Mutating a minibinder against dihydrodipicolinate reductase

The binder covers a patch of strands and loops on dihydrodipicolinate reductase from Pseudomonadota. A loop bearing a phenylalanine and a leucine offers a hydrophobic surface, and the site also includes lysines, arginines, a tryptophan and a small alanine-glycine loop.

Target sequence, possibly a single domain of the protein: MRYSTGFKTLLFASVLFSFPLMSAAQTNEWITEEDRFINLIDGKKLKRFLIELSVQTDGTITGMGAGTDVTGNWNWQDNYFCRNLSWGNRDLGSDCQKVELKDKKLFFTSDRGLGTTAGFTIQEYLP

Starting binder, a helical miniprotein of 87 residues: SEAEHIIKQMYKDFAEVMKENPTEEQVEEILDDIQNIEKIIKQEMAEIKKAGGANAKQELKDKQRILKVLQMLIRKVEAKLKRLQAQ

Structure prediction before any mutation:
């Protein structure tokens, strides 16, 4: 029965072709574990328009936004990046954020994923 | 000056994000980024006006220069978005 598999393979190929492509890779990676997050940000700069941040493994945040110092602290709580930030003397408050990775960008969605999203490009420090 | 340094960095960052032939979705993200900076600068200017101080006039003048450039860049991004949406 060598030819039976040939005909059925043609039908199965059509069906399998459709389903594997649908599941393949259209979703962001939800970063739920602190170790994974640390691996992504350790020794890196997070960049968006006029903003550069360093999220350091000791739980500090430092950086610059439009010529103003940005400072803060963070910790990992359950599945979320929880941080407080100051922009110069302006307290931006505390928030726990969903972290997602896509195409070398980290997306931080406020209010545990229910709020607004800010995207940062992961960059190496350049001399 | 500090304002001139920030404006130079602003043009550099803008050129980088626009040269990658951004999609409509990416242009919307760029617009949101620039508008968030505009909001922050406007809030800083309001705080300086309220607090006053010896350097307030110069600080406001510098931030107004930065704000005008941001608003021009916002118009450029809005025009790009319009062109993409018309396709």
């Amino acid at each position: 029965m060598r030819y039976s598999t040939g005909f059925k393979t043609l039908l199965f190929a059509s069906v399998l072709f459709s389903f594997p492509l649908m599941s393949a890779a259209q979703t962001n990676e939800w970063i739920t574990e602190e170790d994974r997050f640390i691996n992504l940000i350790d020794g890196k700069k997070l960049k968006r328009f006029l903003i550069e941040l360093s999220v350091q493994t000791d739980g500090t945040i430092t950086g610059m936004g439009a010529g103003t110092d940005v400072t803060g602290n963070w910790n990992w709580q359950d599945n979320y990046f929880c941080r407080n930030l100051s922009w110069g003397n302006r307290d931006l408050g505390s928030d726990c954020q969903k972290v997602e990775l896509k195409d070398k960008k980290l997306f931080f969605t406020s209010d545990r994923g229910l709020g607004t999203t800010a995207g940062f490009t992961i960059q190496e420090y350049l001399p | 000056s500090e304002a001139e340094h920030i404006i130079k960095q602003m043009y550099k960052d803008f050129a980088e994000v626009m040269k990658e032939n951004p999609t409509e979705e990416q242009v919307e993200e760029i617009l949101d980024d620039i508008q968030n900076i505009e909001k922050i600068i406007k809030q800083e200017m309001a705080e300086i006006k309220k607090a006053g101080g010896a350097n307030a006039k110069q600080e406001l003048k510098d931030k107004q220069r930065i704000l005008k450039v941001l608003q021009m860049l916002i118009r450029k991004v809005e025009a790009k978005l319009k062109r993409l949406q018309a396709q």

All structures and binding outcomes here come from a predictive model, and none was measured. Each variant carries mutations in the binder and is compared with the parent sequence, meaning the best design up to that point.

What does Asp13Leu + Asp33Glu do? Asp13, in helix 1, forms a salt bridge with target Lys47, touches target Phe49 and hydrogen bonds to the backbone of target Leu50. Asp33, in helix 2, pairs with target Arg48.

Prediction: This variant is expected to be a much weaker binder. It cannot be placed reliably on the target. Leucine cannot make the polar contacts of Asp13, a plausible cause, but the two mutations are not separated.

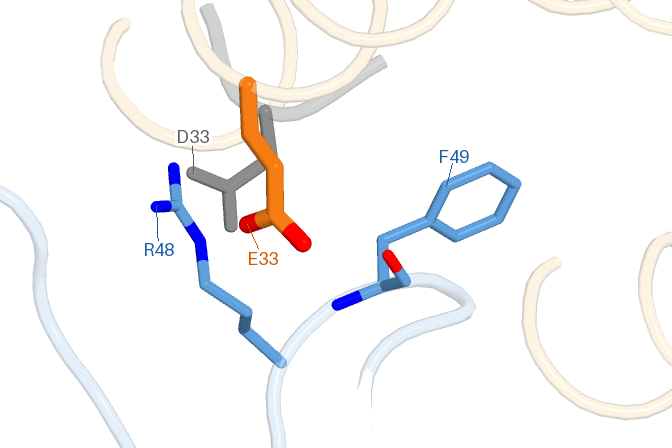
Asp33Glu near target Arg48 and Phe49, with the variant overlaid on the parent pose, the old side chain in gray, the new in orange and target residues in blue. In every panel, a dashed line is a polar contact in that particular model; the text counts only contacts that most of the models share.

How does Ile6Lys fare? Ile6, in helix 1, rests against target Ala66 and Gly67.

Prediction: Predicted affinity decreases sharply. Lys6 touches target Gly67 and hydrogen bonds to its backbone, but leaves Ala66, and binder Asp13 loses its backbone hydrogen bond. This small loop may prefer a compact hydrophobic partner.

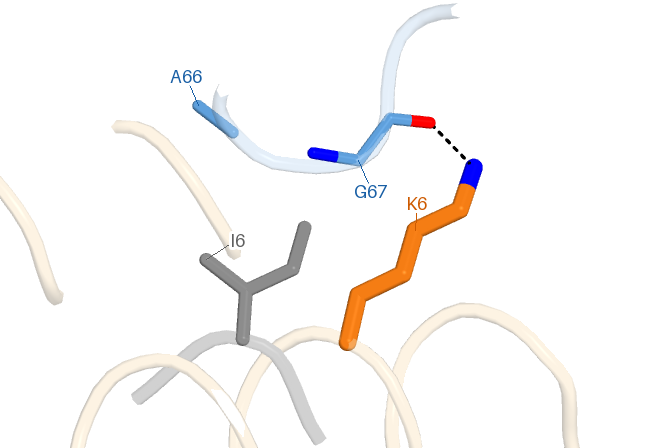
Ile6Lys beside target Ala66 and Gly67.

What about Asp13Asn + Glu29Tyr? These acids, in helices 1 and 2, form salt bridges with target Lys47 and Lys105, respectively.

Prediction: The pair is expected to reduce affinity greatly. Asn13 keeps the contacts with target Phe49 and the Leu50 backbone, while Tyr29 finds no stable partner. Both salt bridges disappear, and either loss could be responsible.

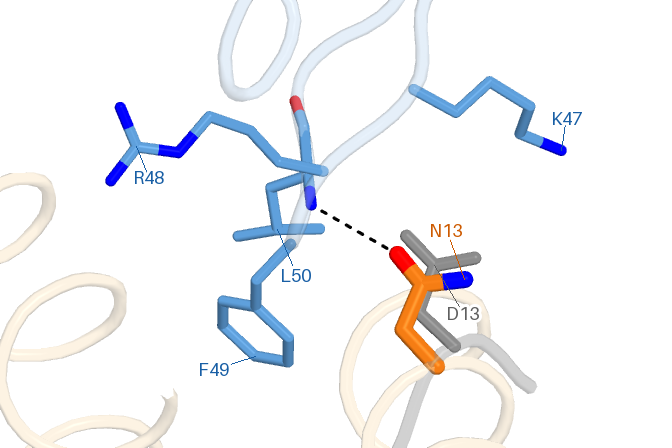
Asp13Asn with target Lys47, Arg48, Phe49 and Leu50.

What follows from Ile6Tyr + Glu47Gln? Ile6 lies on target Ala66 and Gly67, while binder Glu47, in helix 2, only grazes target Arg90.

Prediction: A much weaker binder is expected. Tyr6 keeps both loop contacts and adds target Leu50, and Gln47 remains peripheral. However, the binder shifts, and its Glu44 loses hydrogen bonds to target Thr68 and Trp87. The bulky ring may force this movement, though it is not tested alone.

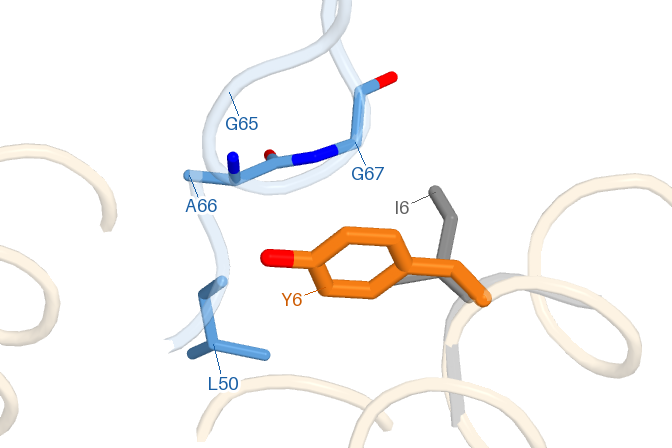
Ile6Tyr near target Leu50, Gly65, Ala66 and Gly67, with the old binder overlaid on the new pose.

Does Leu70Met matter? Leu70 reaches from helix 3 to target Phe49.

Prediction: Predicted affinity is essentially unchanged, and the starting design remains the parent sequence. Met70 leaves target Phe49 and merely brushes Leu50, suggesting that the original contact contributes little.

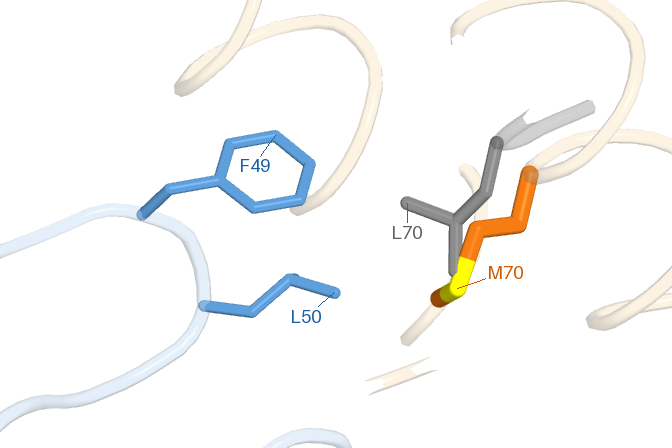
Leu70Met beside target Phe49 and Leu50.

What happens with Asp33Asn + Ile34His? In helix 2, Asp33 forms a salt bridge with target Arg48, and Ile34 touches target Phe49.

Prediction: Predicted affinity increases, and this variant becomes the parent sequence. Asn33 lies against target Arg48 without the salt bridge, while His34 and now binder Ile37 both contact target Phe49. The histidine ring may suit its aromatic neighbor, but this variant cannot assign the credit.

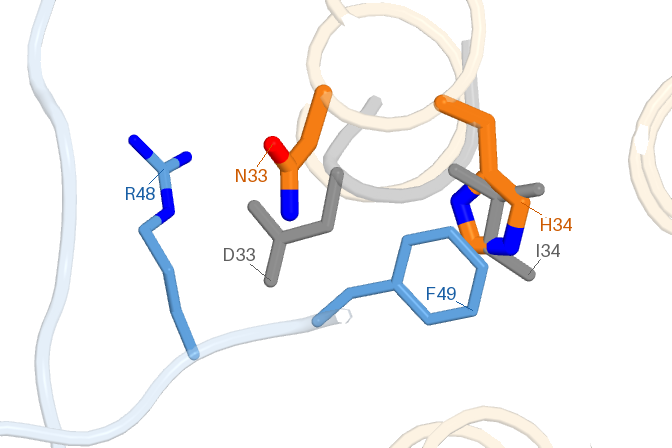
Asp33Asn + Ile34His with target Arg48 and Phe49.

What is the effect of Asp13Lys? Asp13 still engages target Lys47, Phe49 and the Leu50 backbone.

Prediction: The mutation is expected to reduce affinity severely, and no dependable binding pose emerges. A positive charge facing target Lys47 probably turns attraction into repulsion.

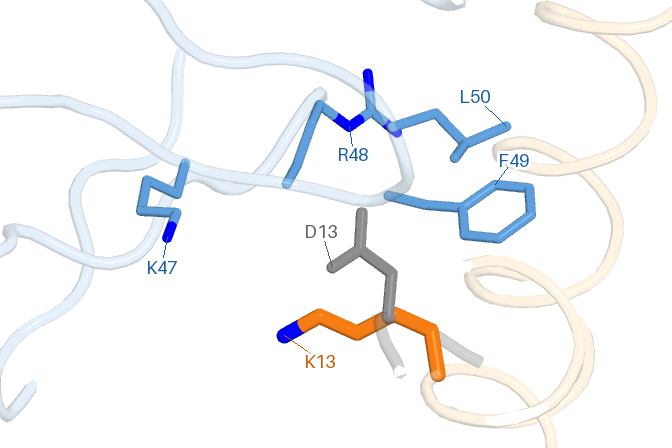
Asp13Lys with target Lys47, Arg48, Phe49 and Leu50.

How does Ile40Met + Ile41Phe compare? In helix 2, Ile40 sits against target Trp87, and Ile41 hardly reaches target Ala66.

Prediction: This is expected to be a weaker binder. Met40 stays on target Trp87 and Phe41 settles against Ala66, but binder Ile6 loses that alanine and binder Glu44 loses its hydrogen bond to the tryptophan. The new side chains may crowd out existing contacts.

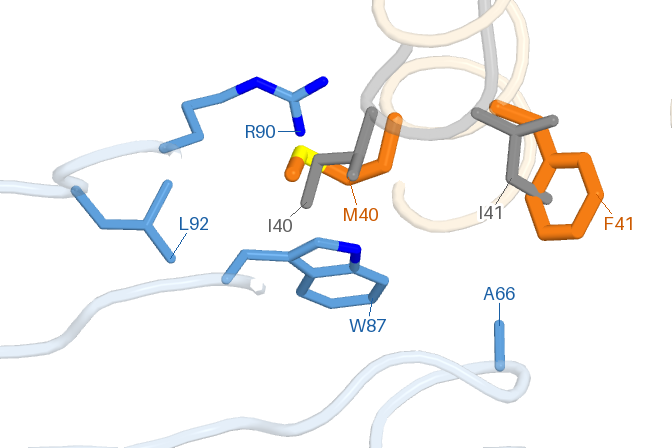
Ile40Met + Ile41Phe among target Ala66, Trp87, Arg90 and Leu92.

And Ile41Met alone, replacing the isoleucine that skims target Ala66?

Prediction: Expected affinity stays about level, so Ile41 remains. Met41 makes no lasting target contact, consistent with a position at the margin of the interface.

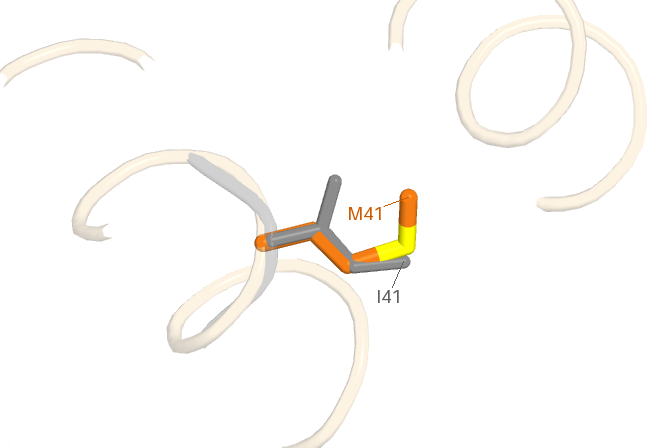
Ile41Met, with the old binder overlaid on the new pose and no target residue near enough to draw.

What does Gln43Phe do? Gln43, in helix 2, lies along target Arg90 and hydrogen bonds to it.

Prediction: Predicted affinity hardly moves, and Gln43 is kept. Phe43 still touches target Arg90, but the hydrogen bond goes, as does a salt bridge from binder Glu47 to that arginine. New links from binder Glu29 to target Arg48 and from binder Asn33 to the target Phe49 backbone may compensate.

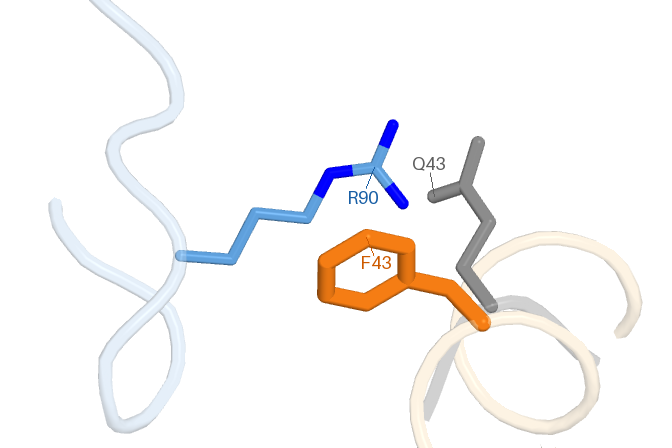
Gln43Phe beside target Arg90.

What about Asp13Glu, which lengthens the acid contacting target Lys47, Phe49 and the Leu50 backbone?

Prediction: It is expected to enhance affinity and joins the parent sequence. Glu13 preserves all three interactions and also presses against target Leu50. Elsewhere, binder Gln9 gains contact with that leucine, and binder Glu29 and Asp32 gain salt bridges to target Lys105 and Arg48, although binder Glu47 loses its bridge to target Arg90. The extra methylene probably improves packing while retaining the charge.

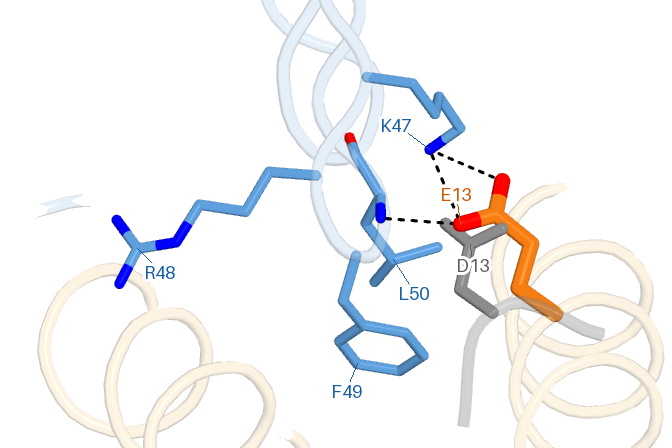
Asp13Glu with target Lys47, Arg48, Phe49 and Leu50.

How does Leu70Gln fare, putting a polar group where leucine touches target Phe49?

Prediction: The variant is expected to bind about as strongly and is not carried forward. Gln70 makes only glancing contact with target Phe49, again suggesting a minor role for this position.

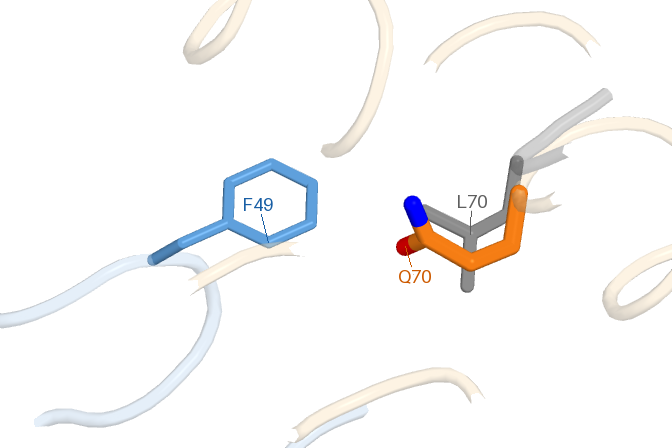
Leu70Gln beside target Phe49.

What happens with His34Leu, replacing the ring that rests on target Phe49?

Prediction: Predicted affinity decreases steeply. Leu34 still touches target Phe49, and binder Phe14 and Asn33 join it there, while binder Leu70 withdraws and binder Asn36 leaves target Arg48. Hydrophobic contact alone seems insufficient, so histidine's shape or polarity may matter.

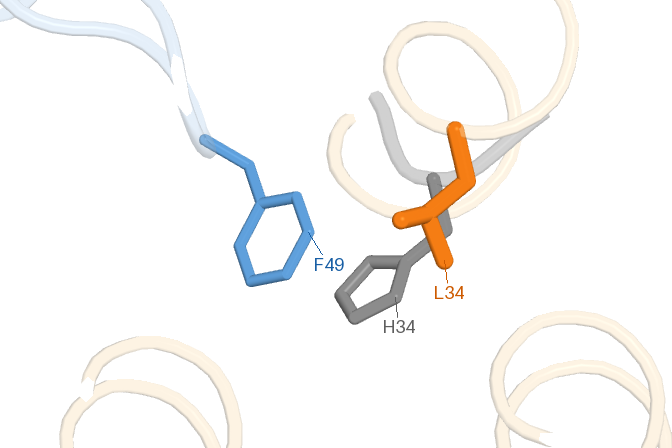
His34Leu beside target Phe49.

Does Gln9Leu make a difference? Gln9, in helix 1, lies against target Leu50.

Prediction: No appreciable change in affinity is expected, and Gln9 stays. Leu9 makes the same contact, so added hydrophobicity apparently offers little here.

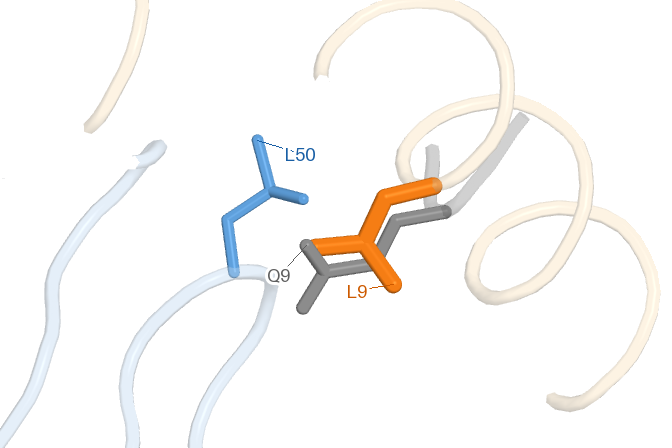
Gln9Leu beside target Leu50.

What does His34Tyr do, exchanging one ring for another against target Phe49?

Prediction: The result is expected to be a far weaker binder. Tyr34 keeps the contact, but binder Asn36 and Ile37 lose target Arg48 and Leu50, respectively, even as binder Glu47 regains its salt bridge to target Arg90. The larger ring may disturb neighboring packing.

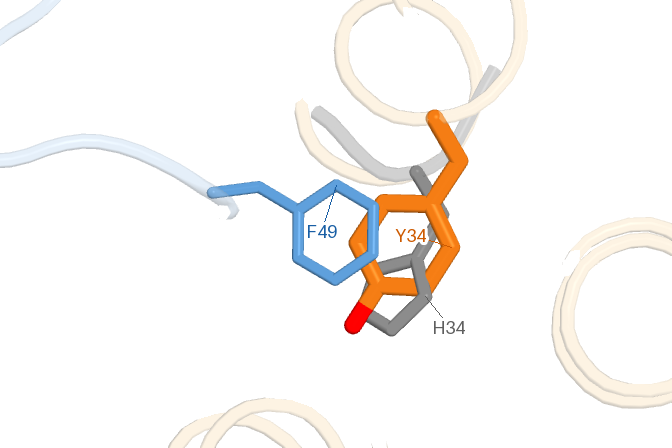
His34Tyr beside target Phe49.

How does Ile6Met + Gln9Leu compare? Ile6 covers target Ala66 and Gly67, and Gln9 touches target Leu50.

Prediction: A large decrease in affinity is predicted. Met6 contacts target Leu50 and Ala66 but leaves Gly67, Leu9 stays on target Leu50, and binder Asn36 loses target Arg48. Since Gln9Leu alone is neutral, Ile6Met is the likely cause, perhaps because a flexible chain fits the loop less well than branched isoleucine.

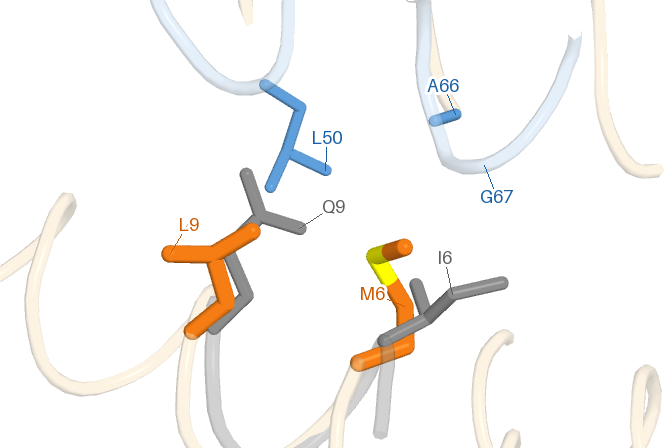
Ile6Met + Gln9Leu with target Leu50, Ala66 and Gly67.

What is the effect of Asp32Glu? Asp32, in helix 2, forms a salt bridge with target Arg48.

Prediction: Predicted affinity is much the same, and Asp32 is retained. Glu32 has no persistent target contact, which suggests that this salt bridge is dispensable.

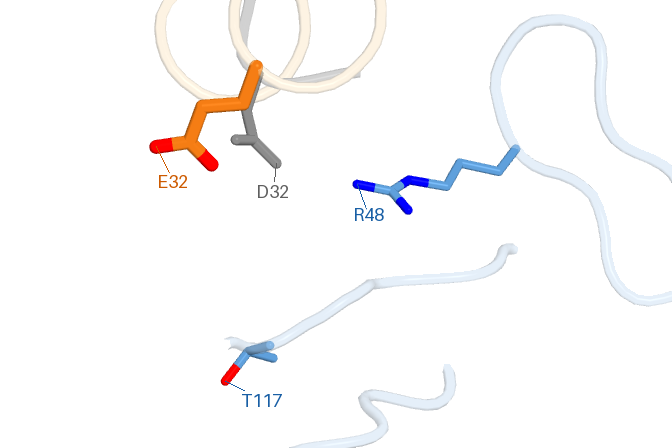
Asp32Glu near target Arg48 and Thr117.

What about Asn33Asp, which restores the starting residue? Asn33 now touches target Arg48 and hydrogen bonds to it.

Prediction: This variant is expected to be a stronger binder and becomes the parent sequence. Asp33 stays against target Arg48 and forms a salt bridge, so charge pairing probably explains the gain. By inference, the earlier benefit of Asp33Asn + Ile34His came from the histidine.

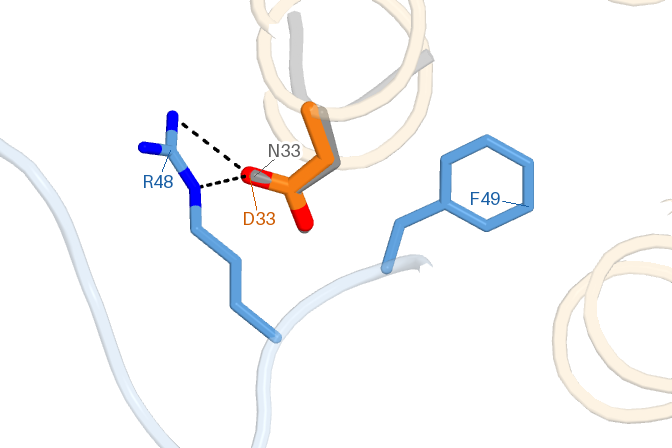
Asn33Asp with target Arg48 and Phe49.

The best design overall differs from the start by Asp13Glu + Ile34His. It is expected to be a much stronger binder than the starting design, and its interface is modelled with confidence.

Final sequence: SEAEHIIKQMYKEFAEVMKENPTEEQVEEILDDHQNIEKIIKQEMAEIKKAGGANAKQELKDKQRILKVLQMLIRKVEAKLKRLQAQ

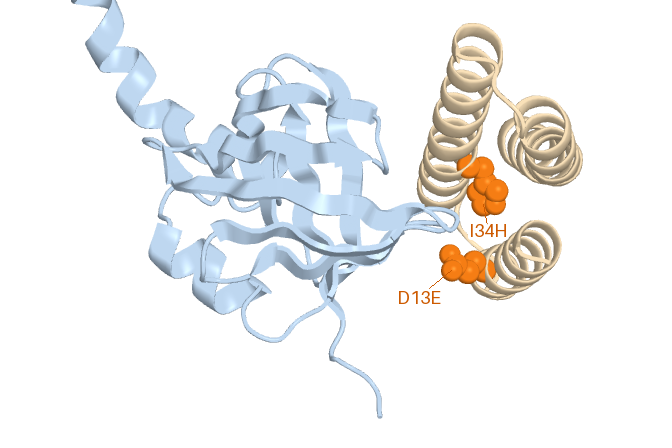
The final complex, with the target in pale blue, the binder in pale orange and the side chains from Asp13Glu + Ile34His as orange spheres.

The predictions favor a binder that surrounds target Phe49 and Leu50 and offers acids to the adjacent basic residues. Binder Met10 and Ile37 supply hydrophobic packing on that loop, and histidine is the preferred residue among those tried at position 34. Glutamate at position 13 combines packing, a backbone hydrogen bond and a salt bridge to target Lys47, while aspartate at 33 pairs with target Arg48. Isoleucine at 6 suits target Ala66 and Gly67. The design also keeps Glu29 on target Lys105, and Ile40 and Glu44 on target Trp87, although none of these is tested alone.

The predictions argue against reversing the charge at binder position 13, and probably against removing it. They also disfavor longer or bulkier residues at 6, leucine or tyrosine at 34, and methionine at 40 combined with phenylalanine at 41. The single mutations tried at 9, 32, 41, 43 and 70 are tolerated but bring no expected gain in affinity.